The target is an RNA polymerase sigma-70 factor of the ECF subfamily from Eubacterium, and the sequence shown may be one domain of it. Sigma factors guide bacterial RNA polymerase to its promoters.

Target sequence: MADLNLVVRSRQGDREAFSQLYLEYKDSLYRYAWYKIGDPDYAMDAVSDTMLAALEQIGKLKNPKAFSTYLFRIHAASCSHYVKDVIKAKESEDLSEVESGLSANDGDFKALELREALAILNDVEKDIVLLSVSGFNSKEIAKVTGYTSGATRSKLSRALAKMRDFLEGKYEKQ

The site is mostly helical. Leu114, Leu118, Val129, Val133, Leu160, Met163 and Leu167 give it a greasy centre. Around them lie charged and polar residues: Asp27, Arg31, Tyr35, Lys110, Glu113, Arg164, Glu168 and Tyr171.

The binder is a nanobody, numbered sequentially along its chain. CDR2 (roughly residues 50 to 58) covers the greasy centre, while CDR1 and CDR3 reach the rim.

Starting binder: DVQLQESGGGLVQAGGSLRLSCAASGSLLKMDILGWWRQAPGKEREFVARINLNLIPLLADSVKGRFTISIDSAENTLALQMNRLKPEDTAVYYCFAEGRNSYWGQGTQVTVSS

Predicted complex (target, then binder):
Amino acid sequence: MADLNLVVRSRQGDREAFSQLYLEYKDSLYRYAWYKIGDPDYAMDAVSDTMLAALEQIGKLKNPKAFSTYLFRIHAASCSHYVKDVIKAKESEDLSEVESGLSANDGDFKALELREALAILNDVEKDIVLLSVSGFNSKEIAKVTGYTSGATRSKLSRALAKMRDFLEGKYEKQ
Amino acid sequence: DVQLQESGGGLVQAGGSLRLSCAASGSLLKMDILGWWRQAPGKEREFVARINLNLIPLLADSVKGRFTISIDSAENTLALQMNRLKPEDTAVYYCFAEGRNSYWGQGTQVTVSS
């Protein structure tokens, strides 16, 4: 997953090596943030905050092979922060105006079905699914979330079944 | 810009099997939706199968239990395994990928004879 040479060089202060790590991870970090936060601007902010925090703390990373789980542990925290900000912003807004901003002409409409399916999950289940989308196995997800590998596999299986049932219901009406 | 190319279509007798493949010029794993649609003569294009977020397969009711959709990440191909084929499965089958944009293949003919 991570280029170990870039990780080692980044730990030594090589900012260009860290910029290359950003390029390797930016799309997966953004996908995670978009589906968790649901706001394009906050999702980009979460990615930026994650990479800044990762750069500041990379000297504490003892095992370069753990960079991906290290990065996504930071990212989960950054995204949770912005979820709270989205909730606060919506509490202060007229709901009709927010609904108008999500019209079919916004270019993000095709992603809403998948985000709706994720929204039926609790926060832990959502993180487990999004980490699986990002390519982590159950042992790696357990390291990020703090559950055992067995609990992670069970939660993932149930979460995916819930999403499949939701999507089947929506698709059959098409 | 992603280009999709289907292969594996052909003529098969009822009860037979075919495996369709879709090669892509860009990474299929970066797409949010990957799937297969089909169009029989004189009918509208209809859903066959899709994978959501590379994790969640969905199949049309008419093909559940007979068709399987999968991604070969090493070959960067999307596959549709079609078993116990019926004459009503006769159609042009199209590969589909969607991320920021939607992409369709040119289609491959599947013909199932009685």

Every structure and every verdict on binding below is a computed prediction, with no laboratory evidence behind it. Each candidate is compared with the running best, which at first is the starting binder.

Candidate 1: position 55

Should glutamate in place of Leu55 be avoided? Leu55, in CDR2, rests against the target's Val133 and Leu160.

Result: Yes, predicted binding drops sharply, and the running best stays as it is. The model no longer places the binder with confidence, so there are no new contacts to read. The likely reason is that a charged side chain is poorly suited to a greasy pocket.

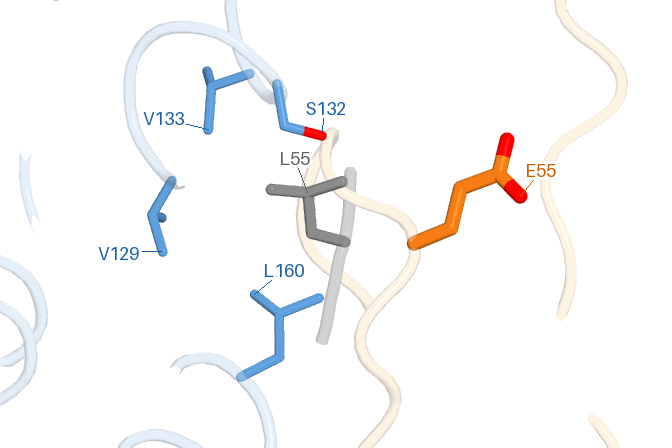
Glutamate in place of Leu55, laid onto the earlier design's pose, near the target's Val129, Ser132, Val133 and Leu160; the old side chain is gray, the new one orange and the target's residues blue. The close-ups each come from a single predicted structure, whose polar contacts are dashed; a bond that most other predictions lack is treated as absent in the text.

Candidate 2: position 50

Would tryptophan in place of Arg50 be a step backward for this binder? Arg50, at the start of CDR2, forms a salt bridge with the target's Glu113.

Result: Yes, predicted binding worsens by a large margin, and the edit is dropped. No reliable placement of the binder remains. Tryptophan is large and uncharged, so it cannot replace the arginine's charge pairing with Glu113, which probably accounts for at least part of the loss.

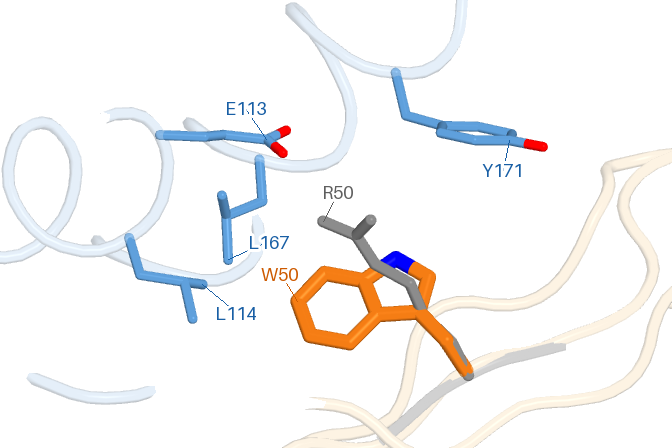
Tryptophan in place of Arg50, laid onto the earlier design's pose, with the target's Glu113, Leu114, Leu167 and Tyr171.

Candidate 3: positions 55, 57 and 58

State how a triple substitution alters the interaction between the binder and the target: isoleucine in place of Leu55, glutamate in place of Pro57 and isoleucine in place of Leu58. All three positions are in CDR2. Leu55 touches Val133 and Leu160, Pro57 only grazes Arg164, and Leu58 lies against Leu167 and Glu168.

Result: The interaction is predicted to be enhanced, and this triple edit becomes the running best. Ile55 keeps both of its predecessor's contacts. The backbone of Glu57 now hydrogen-bonds to Arg164, and Ile58 adds Arg164 to its contacts. These gains around Arg164 may explain the improvement, but the three edits arrive together and none can be credited alone.

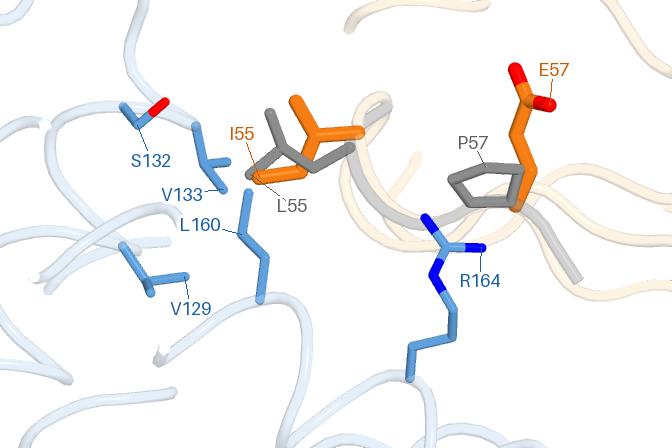
Isoleucine in place of Leu55 and glutamate in place of Pro57, near the target's Val129, Ser132, Val133, Leu160 and Arg164.

Candidate 4: position 98

Should leucine in place of Glu98 be avoided? Glu98, in CDR3, leans on the target's Asp108 and Lys110, and its negative charge lies close to that of Asp108.

Result: No, it boosts predicted binding, and the edit is carried forward. Leu98 sits against Gly107, Lys110 and Ala111. Removing a repulsion between like charges is the probable benefit.

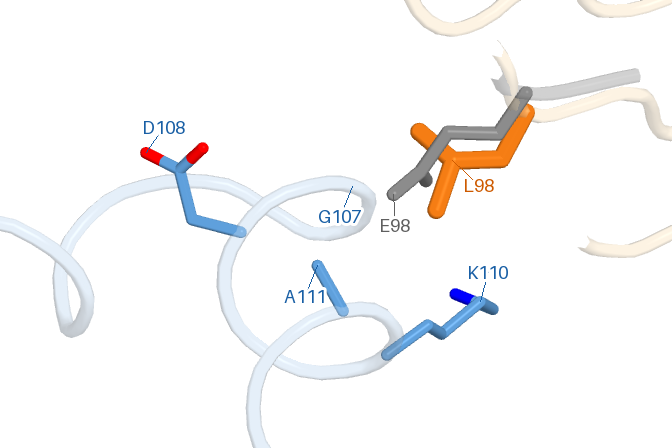
Leucine in place of Glu98, with the target's Gly107, Asp108, Lys110 and Ala111.

Candidate 5: position 54

Would phenylalanine in place of Asn54 be a step backward for this binder? Asn54, in CDR2, makes only slight contact with the target's Arg31.

Result: Yes, predicted binding worsens greatly, and the running best stands. Yet Phe54 gains many contacts: Leu114, Leu118, Val129, Val133 and Met163. Its neighbours pay for them. Asn52 loses Leu167, Leu53 loses Leu114 and Ile55 loses Val133, although Leu53 gains Arg31 and Ile56 gains Leu167. The bulky ring probably takes greasy space that the neighbouring residues were already using.

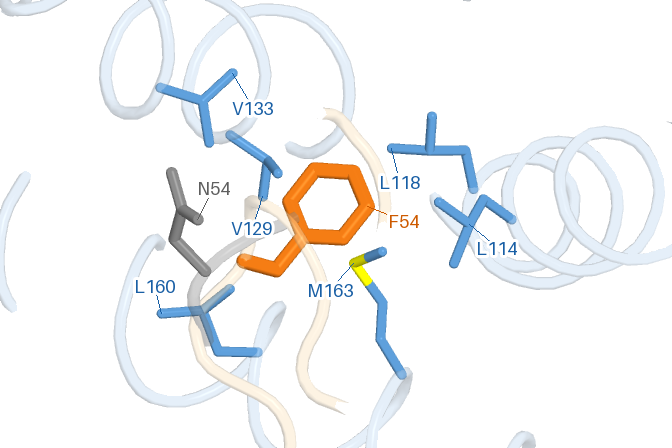
Phenylalanine in place of Asn54, with the old binder laid onto the new pose, near the target's Leu114, Leu118, Val129, Val133, Leu160 and Met163.

Candidate 6: position 30

State how the substitution of serine for Lys30 alters the interaction between the binder and the target. Lys30, in CDR1, forms a salt bridge with the target's Asp27.

Result: It leaves the predicted interaction about unaltered, and the edit is not kept. Ser30 loses the salt bridge and makes only slight contact with Arg31. The inference is that this charge pair at the rim contributes little.

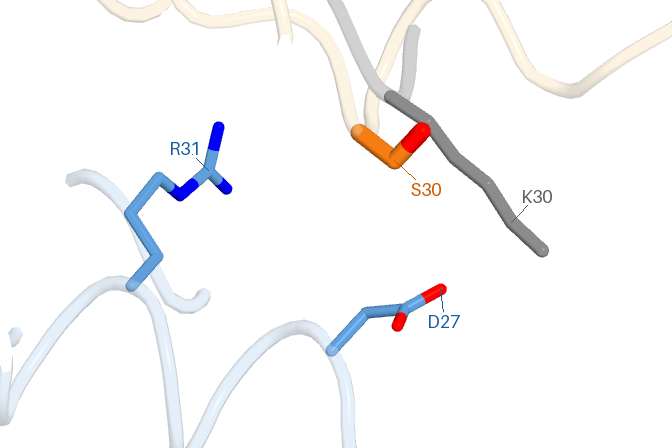
Serine in place of Lys30, with the target's Asp27 and Arg31.

Candidate 7: position 53

Should isoleucine in place of Leu53 be avoided? Leu53, in CDR2, touches the target's Tyr35, Leu114 and Val133.

Result: Yes, predicted binding drops sharply, and the running best is unchanged. Ile53 keeps Leu114 and Val133 but loses Tyr35. The two side chains are equally greasy and differ only in shape, so shape may matter here, though one lost contact hardly explains so large a fall.

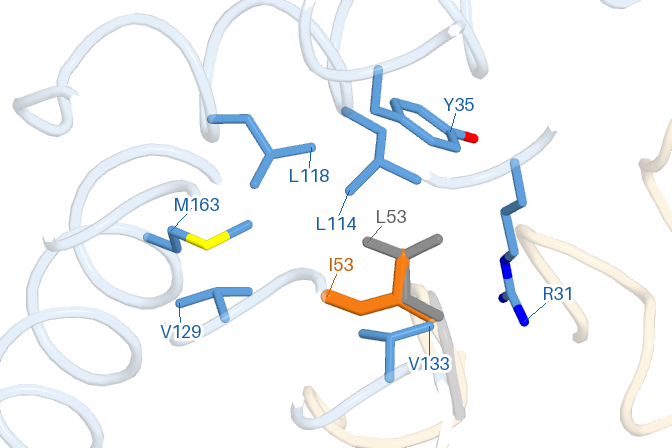
Isoleucine in place of Leu53, near the target's Arg31, Tyr35, Leu114, Leu118, Val129, Val133 and Met163.

Candidate 8: positions 50 and 52

Would asparagine in place of Arg50, together with arginine in place of Asn52, be a step backward for this binder? Arg50 pairs with the target's Glu113, and Asn52 lies against Leu114 and Leu167.

Result: Yes, predicted binding worsens greatly, and the pair is discarded. The binder's placement is no longer dependable. Asparagine carries no charge to offer Glu113, which is a likely contributor, but the two edits cannot be separated here.

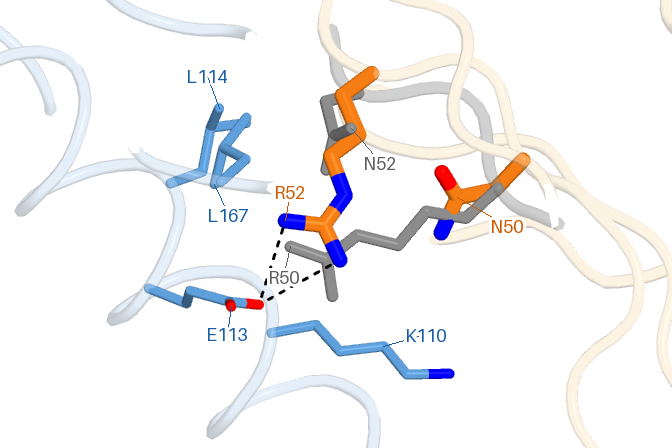
Arginine in place of Asn52 and asparagine in place of Arg50, with the target's Lys110, Glu113, Leu114 and Leu167.

Candidate 9: position 55 again

State how the substitution of glutamate for Ile55 alters the interaction between the binder and the target. Ile55 now fills the role that Leu55 had, against Val133 and Leu160.

Result: The interaction is predicted to be greatly diminished, and the running best keeps Ile55. Once more the complex cannot be modelled with confidence. As with Leu55, the probable cause is a charge placed where the target offers greasy side chains.

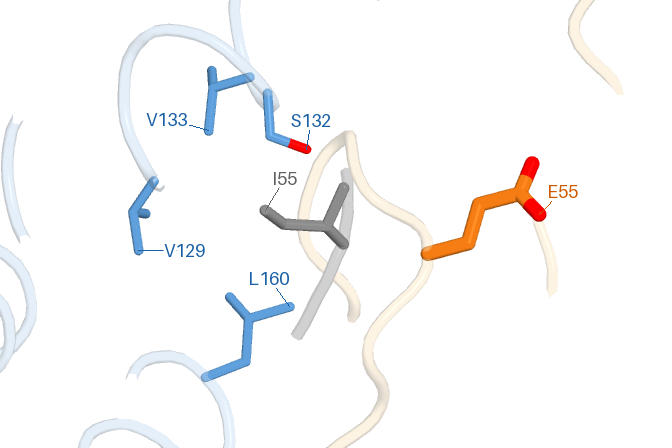
Glutamate in place of Ile55, laid onto the earlier design's pose, with the target's Val129, Ser132, Val133 and Leu160.

Candidate 10: position 31

Should aspartate in place of Met31 be avoided? The backbone of Met31, in CDR1, hydrogen-bonds to the target's Arg31.

Result: Yes, predicted binding falls sharply, and the edit is rejected. Asp31 has only a slight contact with Arg31 and forms no salt bridge, despite the opposite charges. In CDR3, Phe96 trades Lys110 for Gly107. These modest shifts do not clearly explain the size of the loss.

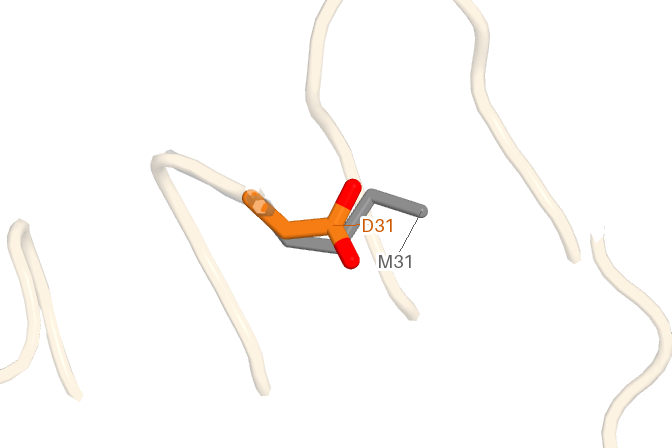
Aspartate in place of Met31, with no target residue close enough to be drawn.

Candidate 11: position 102

Would glycine in place of Ser102 be a step backward for this binder? Ser102, in CDR3, makes a faint contact with the target's Gly107.

Result: No, it is more like standing still: predicted binding is about the same, and the running best remains. Gly102 has no steady contact with the target. So little was there to lose that a neutral outcome is unsurprising.

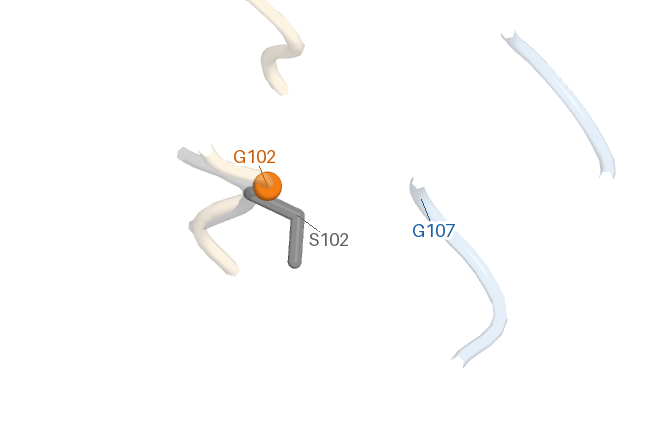
Glycine in place of Ser102, near the target's Gly107.

Candidate 12: positions 58, 96 and 98

State how another triple substitution alters the interaction between the binder and the target: glutamate in place of Ile58, asparagine in place of Phe96 and phenylalanine in place of Leu98. Ile58 lies against Leu167 and Glu168, Phe96 against Lys110, and Leu98 against Gly107, Lys110 and Ala111.

Result: The interaction is predicted to be greatly diminished, and none of the three edits is kept. No trustworthy pose remains. Glu58 would bring a negative charge towards Glu168, a plausible source of trouble, but the share of each edit is unknown.

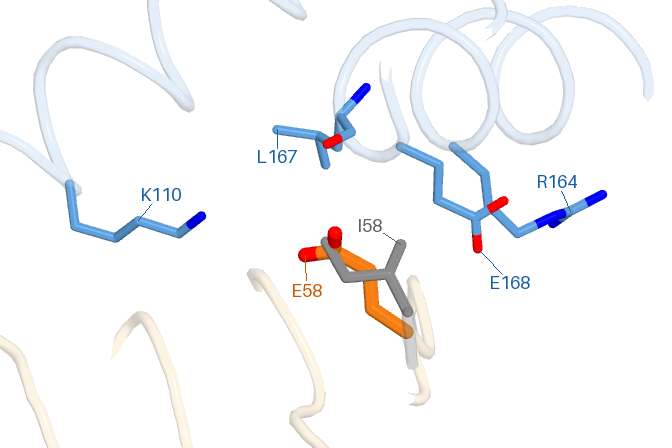
Glutamate in place of Ile58, with the target's Lys110, Arg164, Leu167 and Glu168.

Candidate 13: position 53 again

Should lysine in place of Leu53 be avoided? Leu53 still touches Tyr35, Leu114 and Val133.

Result: Yes, predicted binding drops sharply, and Leu53 stays. The model loses its confident placement. A positive charge is probably unwelcome beside Leu114 and Val133.

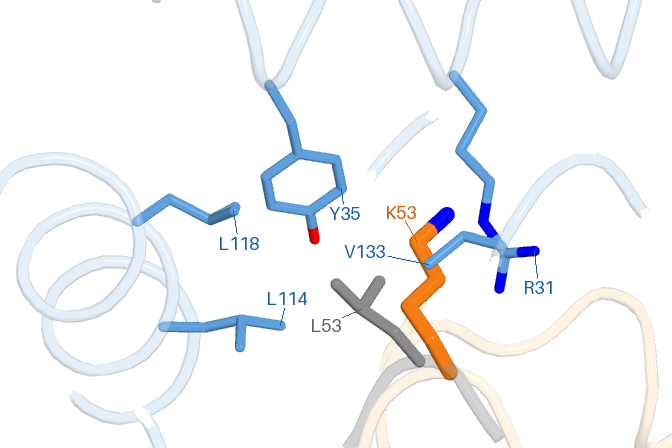
Lysine in place of Leu53, laid onto the earlier design's pose, near the target's Arg31, Tyr35, Leu114, Leu118 and Val133.

Candidate 14: position 31 again

Would phenylalanine in place of Met31 be a step backward for this binder? Met31 contributes its backbone hydrogen bond to Arg31.

Result: No, predicted binding holds about level, and the running best keeps Met31. Phe31 loses that hydrogen bond and only brushes Arg31, while Ile58 gains Arg164. Since the bond can vanish without a penalty here, its loss alone probably does not explain the failure of Asp31.

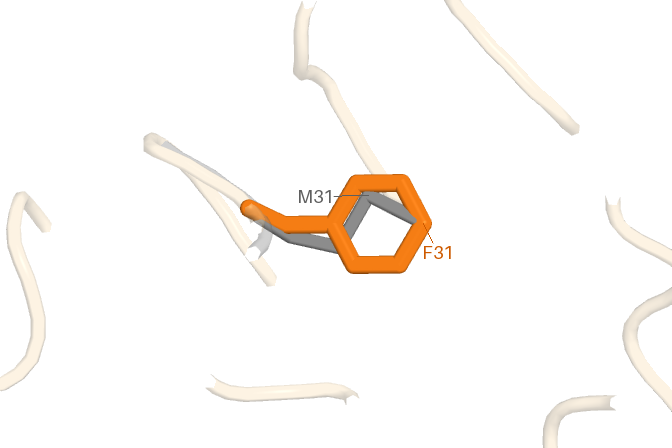
Phenylalanine in place of Met31, with no target residue close enough to be drawn.

Candidate 15: position 52

State how the substitution of aspartate for Asn52 alters the interaction between the binder and the target. Asn52 lies against Leu114 and Leu167.

Result: The interaction is predicted to be enhanced, and Asp52 joins the running best. It keeps Leu114 but loses Leu167, so the contacts do not explain the gain.

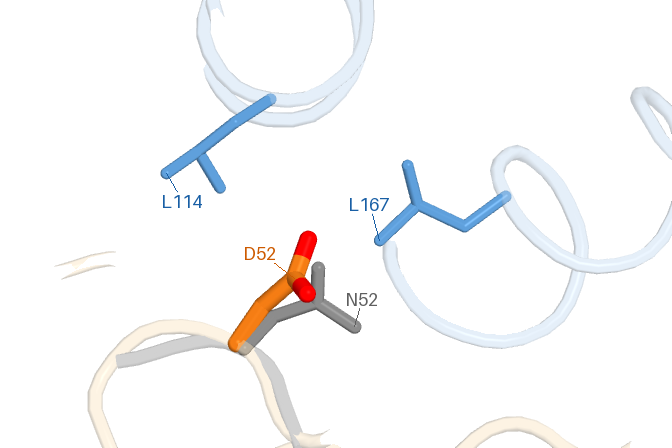
Aspartate in place of Asn52, with the target's Leu114 and Leu167.

Candidate 16: positions 56 and 57

Should leucine in place of Ile56, together with tyrosine in place of Glu57, be avoided? Ile56 touches Leu160, Met163 and Arg164, while Glu57 has only a slight contact with Arg164.

Result: No, the pair boosts predicted binding and becomes part of the running best. Leu56 keeps all three contacts, and Tyr57 still only skims Arg164. The contacts neither explain the gain nor show which edit matters.

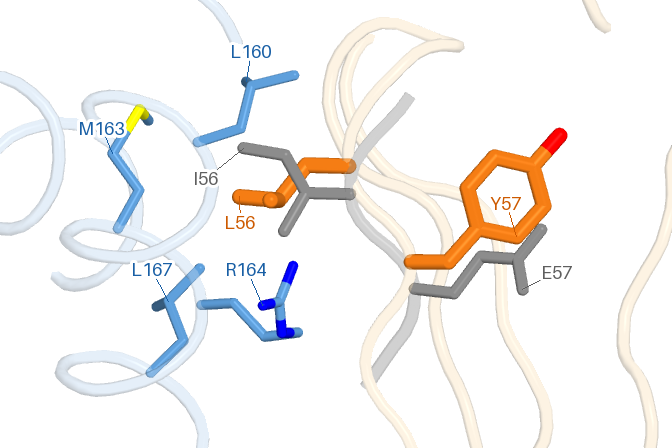
Leucine in place of Ile56 and tyrosine in place of Glu57, near the target's Leu160, Met163, Arg164 and Leu167.

Candidate 17: positions 55 and 58

Would glutamate in place of Ile55, together with leucine in place of Ile58, be a step backward for this binder? Ile55 touches Val133 and Leu160, and Ile58 touches Leu167 and Glu168.

Result: Yes, predicted binding worsens greatly, and the running best is retained. Confidence in the pose is lost again. Glu55 is the likelier culprit, since it also fails alone, though Leu58 is not tested separately on this background.

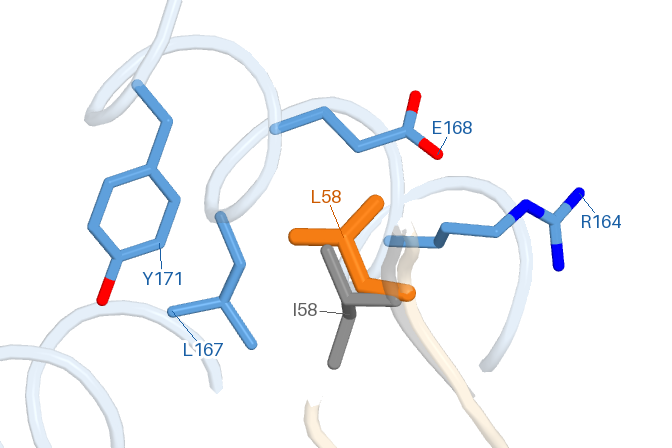
Leucine in place of Ile58, laid onto the earlier design's pose, with the target's Arg164, Leu167, Glu168 and Tyr171.

The overall best

The best design is the one reached with Leu56 and Tyr57. It also carries Asp52, Ile55, Ile58 and Leu98, and it is predicted to be far better than the starting binder.

Final binder: DVQLQESGGGLVQAGGSLRLSCAASGSLLKMDILGWWRQAPGKEREFVARIDLNILYILADSVKGRFTISIDSAENTLALQMNRLKPEDTAVYYCFALGRNSYWGQGTQVTVSS

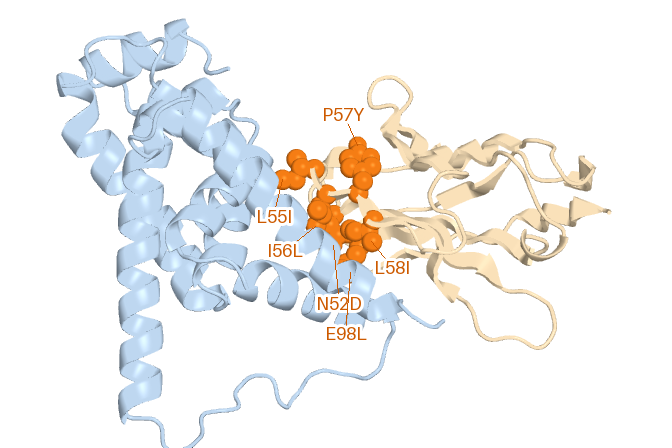
The whole final complex, with the target in pale blue, the binder in pale orange and the side chains that differ from the start as orange spheres.

What this target wants from a binder

The predictions favor a greasy CDR2 over the target's helical centre. Position 53 wants leucine specifically, since both isoleucine and lysine fail there. Position 55 accepts leucine or isoleucine, against Val133 and Leu160, but not glutamate. Leucine at 56 and isoleucine at 58 serve well, though both arrived alongside other edits.

Around that centre, charge should match its partner. Arg50 pairs with Glu113, and both designs that lose it fail, one of them with a second edit. Asp32 pairs with Arg31 in the model, although no candidate tests it. At 98, leucine is favored over glutamate, which sits near Asp108. Aspartate at 52 helps for reasons the contacts do not reveal.

Positions 30 and 102 tolerate the changes tried, and 31 accepts phenylalanine but not aspartate. The predictions advise against charge in the greasy centre, and against a bulky ring at 54, where added contacts come at the neighbours' expense.